Student: The target is a bacterial arsenate reductase (glutaredoxin), with this sequence: MAEVTIYQKPTCSTCRQAVQLLKENGKPFKAINYYETPFTKPQLKSLLKKAGLSPVDIVRTKEDVYKDLGLAKKNLSDDEWLDLLIAHPDLIQRPIVEKGEKAILARPAESVKELL

The starting design is a 65-residue minibinder: SNKEMIKNILKILAEEALKVSGEERKERIAYLKEMYAKLKKEYPEFAEDSSLEDYYDELVYDAEQ

Structure prediction before any mutation:
Amino acid sequence: MAEVTIYQKPTCSTCRQAVQLLKENGKPFKAINYYETPFTKPQLKSLLKKAGLSPVDIVRTKEDVYKDLGLAKKNLSDDEWLDLLIAHPDLIQRPIVEKGEKAILARPAESVKELL
Amino acid sequence: SNKEMIKNILKILAEEALKVSGEERKERIAYLKEMYAKLKKEYPEFAEDSSLEDYYDELVYDAEQ
Repeated sequence: MAEVTIYQKPTCSTCRQAVQLLKENGKPFKAINYYETPFTKPQLKSLLKKAGLSPVDIVRTKEDVYKDLGLAKKNLSDDEWLDLLIAHPDLIQRPIVEKGEKAILARPAESVKELL
Repeated sequence: SNKEMIKNILKILAEEALKVSGEERKERIAYLKEMYAKLKKEYPEFAEDSSLEDYYDELVYDAEQ
């Protein structure tokens, strides 16, 4: 039986809601703060594959860093997006929840239940 | 700017919550949350502003510690 892992920013309200739902589920899970334990490029690539998402699908386009780097005007490859997401954790949409060979971007937080 | 005004309102309310403890702190945090919801309705251009949301989230998190 695969353990659930949530990749999160602890101050984020959606992350806190998802963590609460995982606690109410009653089974053990890992919570990883990706600002303290950063994603590696292979790790993030694997999570996106499990979620059926491309790197651009998890970019927070309303962030100051997105605007400051002019990213709306750039046509970046998946590999280039992965590099930017690793370098700029503020760009990463959260939480990402993984169980076995499945992952989701849990927005809204309640969607974590689909993985359980 | 309206964004700075909103941030200042939220900061003041969070600071007021930090001055108290227990049930009184919980009441002030509830007011902070209510005010944020009202401000987003009044200024809908900020309803999806992720940097404002992050700022608000950090204020609430700190006040709840």

What is the site like?

Tutor: It is mostly loops, and rich in charge. The target's loops supply K9, P10, T11, C12, R60, T61, K62, E63, Q93 and R94, and its helices add S13, R16, D64 and D90. Every structure and binding verdict here is a prediction drawn from a modeled interface, not a measurement.

Student: What does S50T/D62Y, in the binder's third helix, do?

Tutor: It is predicted to improve binding. The start has no reliable placement on the target, whereas this variant settles into one. Binder T50 rests against target K62 and hydrogen-bonds to E63 and to the backbone of both residues, while binder Y62 only grazes target T11. The contacts suggest that T50 matters more, but this step doesn't separate the swaps. Both enter the template, the best design so far, on which each step builds.

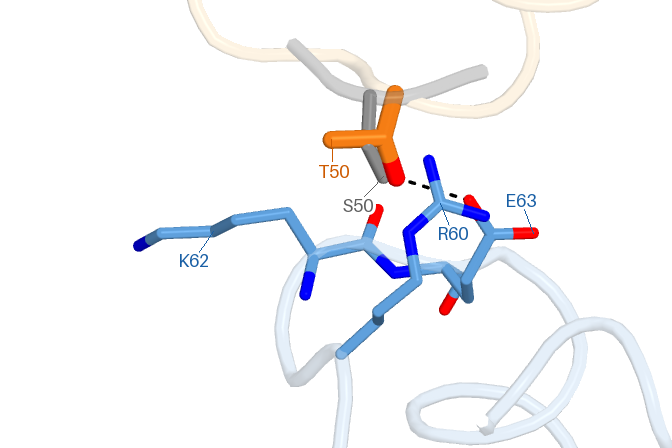
S50T is shown with the old side chain in gray, the new one in orange, and target R60, K62 and E63 in blue. Each close-up shows one of several predicted models, with close polar atoms joined by dashes; the text counts only contacts that most of the models share.

Student: How about D54E, one turn along that helix?

Tutor: Computed binding goes down sharply. Binder D54 forms salt bridges with target K9, R60 and R94, close to the negative E63 and D90. Glutamate keeps the charge, yet no convincing pose remains. Its extra carbon probably misplaces the carboxylate in this crowd of charges. D54 stays.

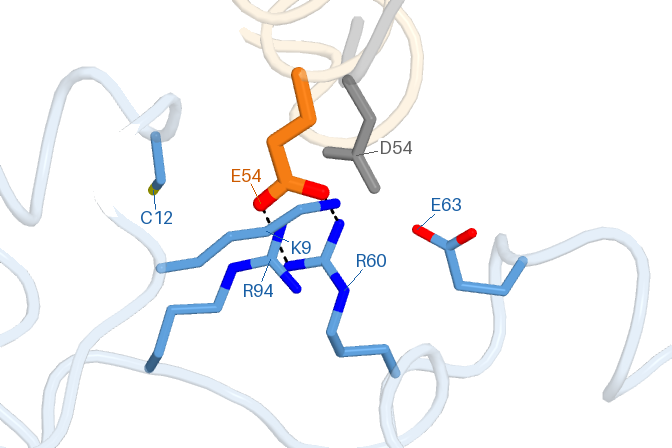
D54E is shown among target K9, C12, R60, E63 and R94.

Student: And D57K, another turn along?

Tutor: It underperforms badly in silico, so the template keeps D57. That aspartate lies against target C12 and hydrogen-bonds to the backbone of S13. A lysine side chain cannot accept a bond from a backbone NH, which may be why the variant has no dependable pose.

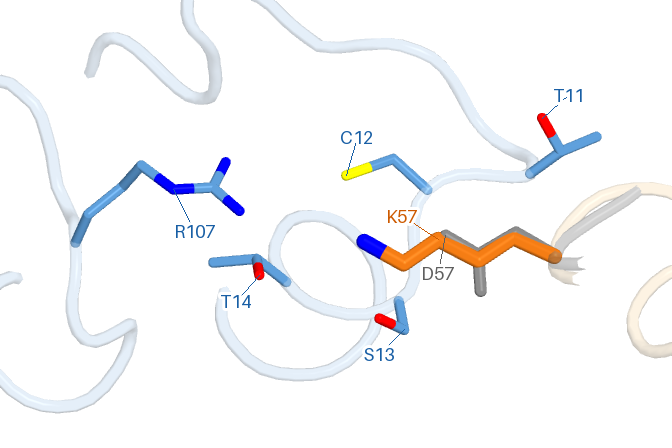
D57K is overlaid on the template's pose, near target T11, C12 and S13.

Student: What happens with S51V/D54E, both in the third helix?

Tutor: The pair is predicted to bind far more weakly and is dropped. Binder S51 hydrogen-bonds to target E63 and D64, including the D64 backbone, and valine has no hydroxyl to do that. The pose becomes uncertain, but D54E does this alone, so valine's own cost is unknown.

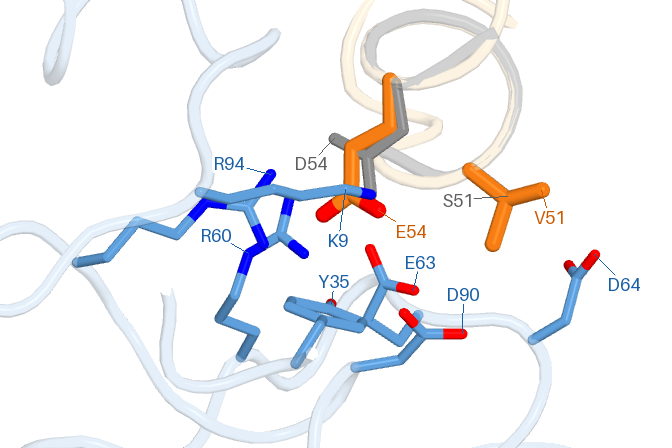
S51V/D54E is overlaid on the template's pose, by target K9, R60, E63, D64 and R94.

Student: What about Y61L, toward the end of that helix?

Tutor: It is predicted to impair binding severely. Binder Y61 lies across target P10, T11 and R16, and with leucine the binder finds no clear position. The broad aromatic ring likely covers this surface in a way a shorter, branched side chain cannot. Y61 remains.

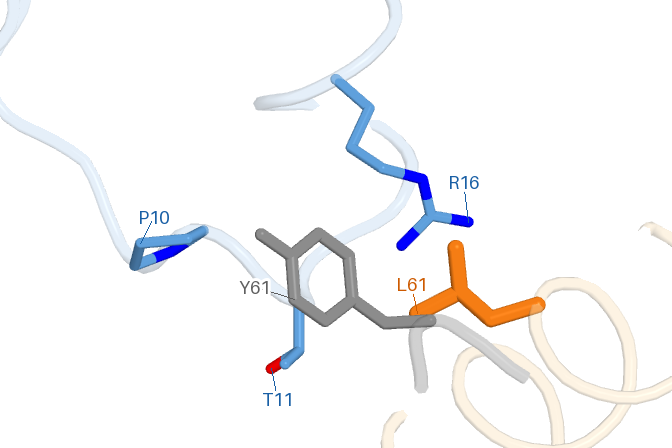
Y61L is shown beside target P10, T11 and R16.

Student: How does E48T/S51N fare?

Tutor: Computed binding is about the same, and the template stands. Binder E48, in the loop before the third helix, has a salt bridge with target K62, which T48 merely brushes. N51 trades serine's hydrogen bonds for faint contact with target R60, K62 and E63.

Elsewhere, binder K3 loses its salt bridge to target D64, and T50 stops leaning on K62. In return, binder D49 escapes the like charge of D64, and binder T50 and D57 gain hydrogen bonds to target R60 and S13, respectively. These shifts may cancel out.

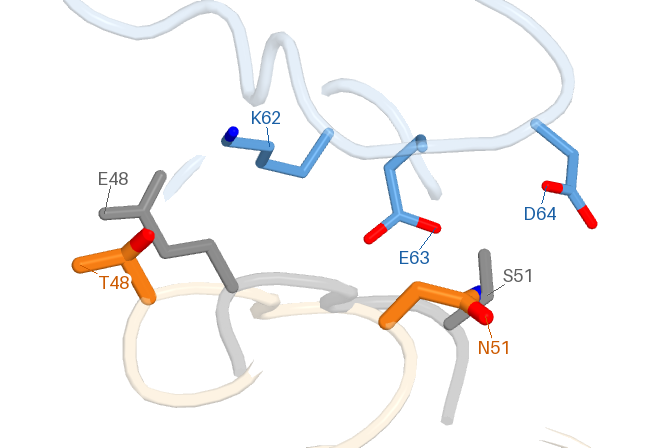
E48T/S51N is shown with target K62, E63 and D64.

Student: What does T50E do, at the start of the third helix?

Tutor: It outperforms the template by a wide margin in silico. Threonine's hydrogen bonds to target E63 go, but binder E50 forms a salt bridge with target R60 and lies along R60, K62 and E63. Its backbone hydrogen-bonds to R60 and to the backbone of K62, and binder D57 gains a hydrogen bond to target S13. Glutamate seems to have both the reach and the charge for this loop. The variant becomes the template.

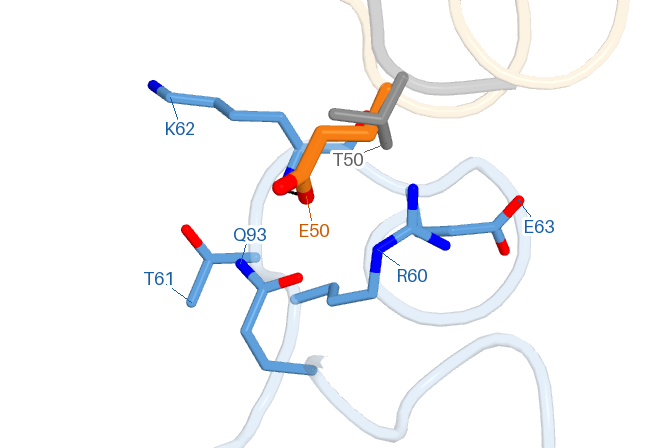
T50E is shown with target R60, T61, K62, E63 and Q93.

Student: And D54Q/E64Y, on the same helix?

Tutor: Computed binding falls steeply, and neither swap is kept. Glutamine removes the charge that pairs with target K9, R60 and R94, while tyrosine removes the one linking binder E64 to target R16. No trustworthy pose is left, and either loss could be responsible.

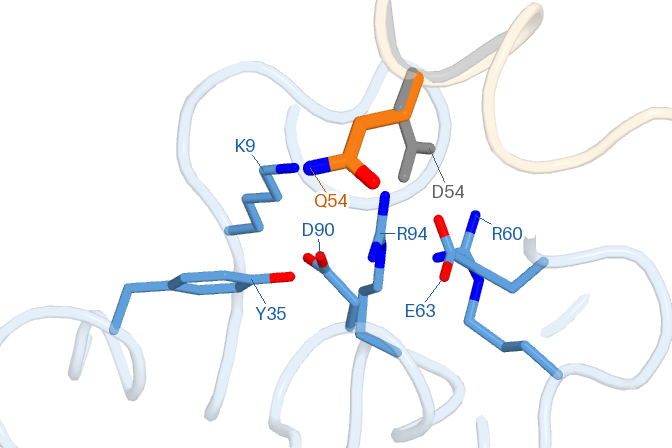
D54Q is overlaid on the template's pose, among target K9, R60 and R94.

Student: What comes of Y62H, near the binder's end?

Tutor: Predicted binding is essentially unchanged. Binder Y62 only skims target T11, and histidine makes no lasting contact, so there appears to be little to lose here. The template retains Y62.

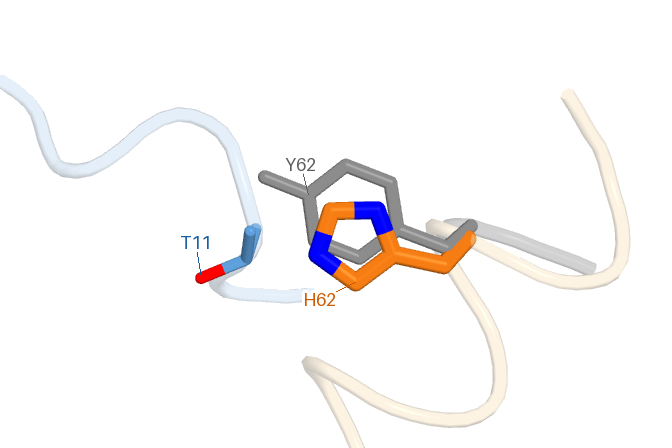
Y62H is shown near target T11.

Student: How about E58Q/Y61Q, also in the third helix?

Tutor: This variant is predicted to bind much more weakly and is set aside. Binder E58 rests on target T11, and Y61 on T11 and R16. With two glutamines, the placement is unreliable. Given Y61L, losing the ring is a plausible cause, but the share due to E58Q is unknown.

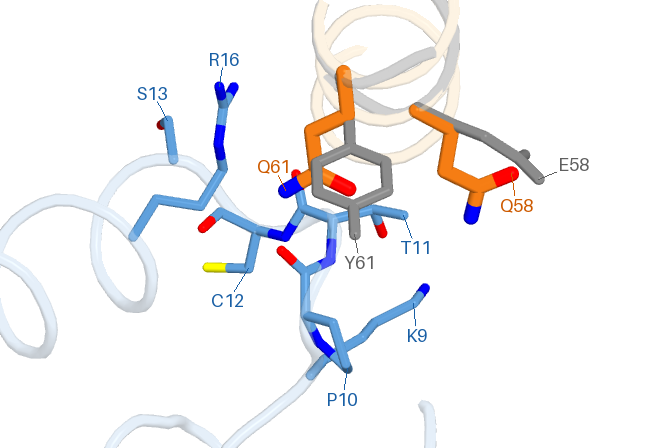
E58Q/Y61Q is overlaid on the template's pose, by target P10, T11 and R16.

Student: What about S51R?

Tutor: It underperforms heavily in silico, so S51 stays. The small serine tucks against target D64 and hydrogen-bonds to its backbone and to E63. Arginine might seem a match for those acids, yet it leaves no settled pose. Since asparagine is tolerated alongside E48T, bulk is a likelier problem than the missing hydroxyl.

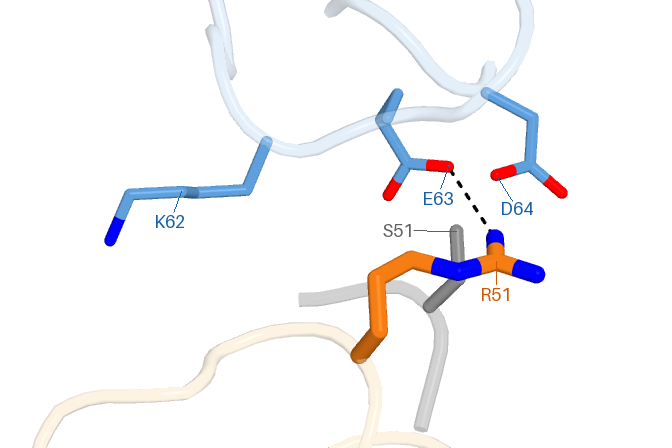
S51R is shown beside target K62, E63 and D64.

Student: And E64K, at the tip of the third helix?

Tutor: Computed binding goes down a long way. The salt bridge from binder E64 to target R16 gives way to two neighboring positive charges, which probably repel. Binder E50 also loses contact with target E63, and binder D57 loses a hydrogen bond to S13. Closer contact between binder Y62 and target T11 evidently doesn't compensate, and E64 is retained.

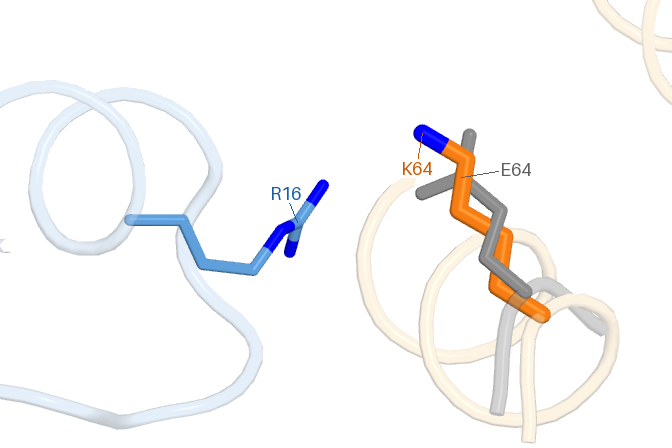
E64K is shown with target R16.

Student: What does E48M/D49I do in the binder's loop?

Tutor: It is predicted to impair binding greatly and is not carried forward. In this template, binder E48 hardly reaches target K62, and D49 sits near the like charge of target D64. Those contacts don't explain why the pose becomes uncertain. The loop may need polar residues for its own shape.

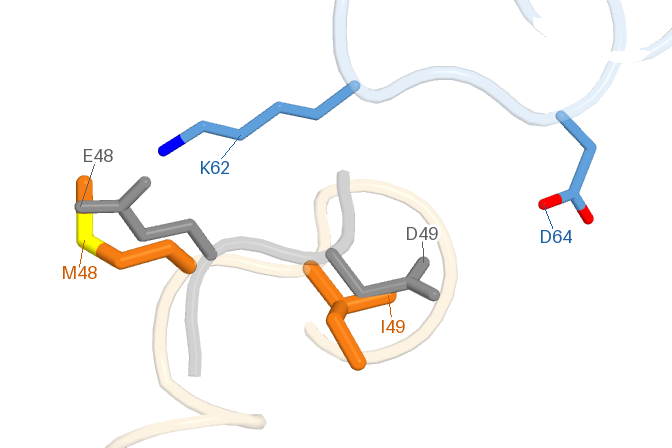
E48M/D49I is shown near target K62 and D64.

Student: And E48D by itself?

Tutor: It performs on a par with the template in silico, so E48 stays. Aspartate turns a glancing contact with target K62 into close packing and a salt bridge, while binder E50 loses its contact with target E63. An added salt bridge need not bring a net gain.

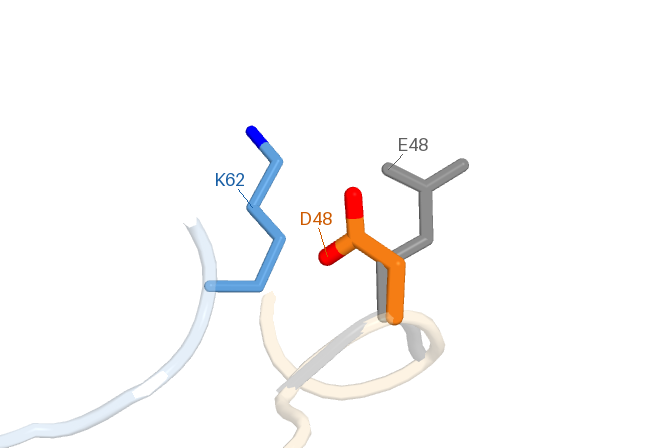
E48D is shown beside target K62.

Student: How does E48P/Y61R turn out?

Tutor: Far weaker binding is predicted, and the template is unchanged. The variant has no well-defined pose. Proline constrains the binder's loop where E48 only brushes target K62, and arginine replaces the ring lying on target T11 and R16, potentially bringing like charges together. The other swaps at 61 make Y61R the likelier cause, though proline may contribute.

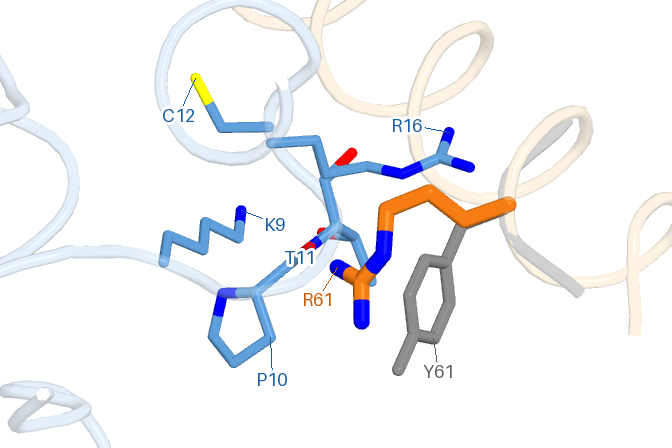
Y61R is overlaid on the template's pose, near target P10, T11 and R16.

Student: What about D57L?

Tutor: It underperforms markedly in silico and is discarded. Binder D57 nestles against target C12 and S13, hydrogen-bonding to both the serine and its backbone. Leucine has a similar branched shape but cannot make those bonds, and no secure pose emerges. Together with D57K, this suggests a need for a compact hydrogen-bond acceptor.

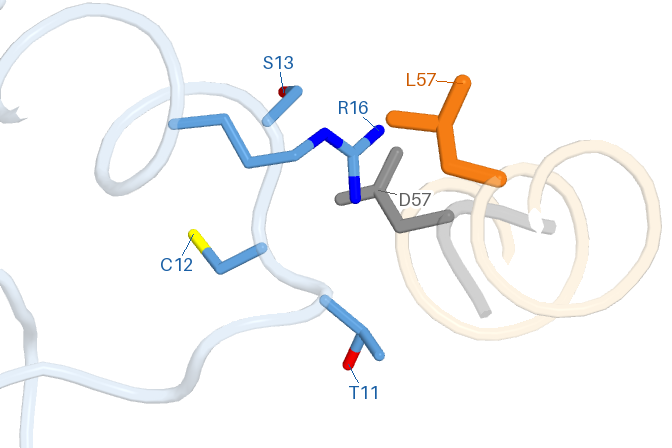
D57L is shown with target T11, C12, S13 and R16.

Student: Which design ranks best overall?

Tutor: The one carrying S50E/D62Y relative to the start. It has a confident modeled interface and is predicted to bind far more tightly than the starting design.

Its sequence is: SNKEMIKNILKILAEEALKVSGEERKERIAYLKEMYAKLKKEYPEFAEDESLEDYYDELVYYAEQ

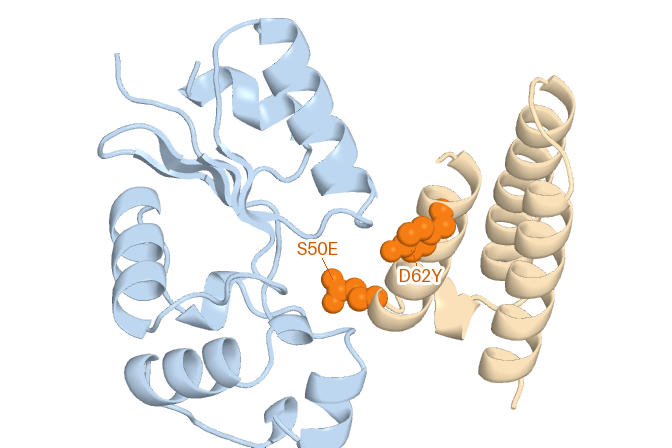
The whole complex shows the target in pale blue and the binder in pale orange, with the S50E/D62Y side chains as orange spheres.

Student: So what does this target want from a binder?

Tutor: The predictions favor an acidic face on the binder's third helix: glutamate at 50 for the target's R60 loop, aspartate at 54 for K9, R60 and R94, aspartate at 57 for C12 and S13, and glutamate at 64 for R16. They also favor a small polar residue at 51, beside target E63 and D64, and tyrosine at 61, over T11 and R16. Binder E58 and K3 make contacts too, but no step isolates their worth. Positions 48 and 62 tolerate conservative swaps.

The predictions argue against lengthening binder D54, putting lysine or leucine at 57, reversing the charge at 64, crowding 51 with arginine, removing the ring at 61, or making 48 and 49 hydrophobic together.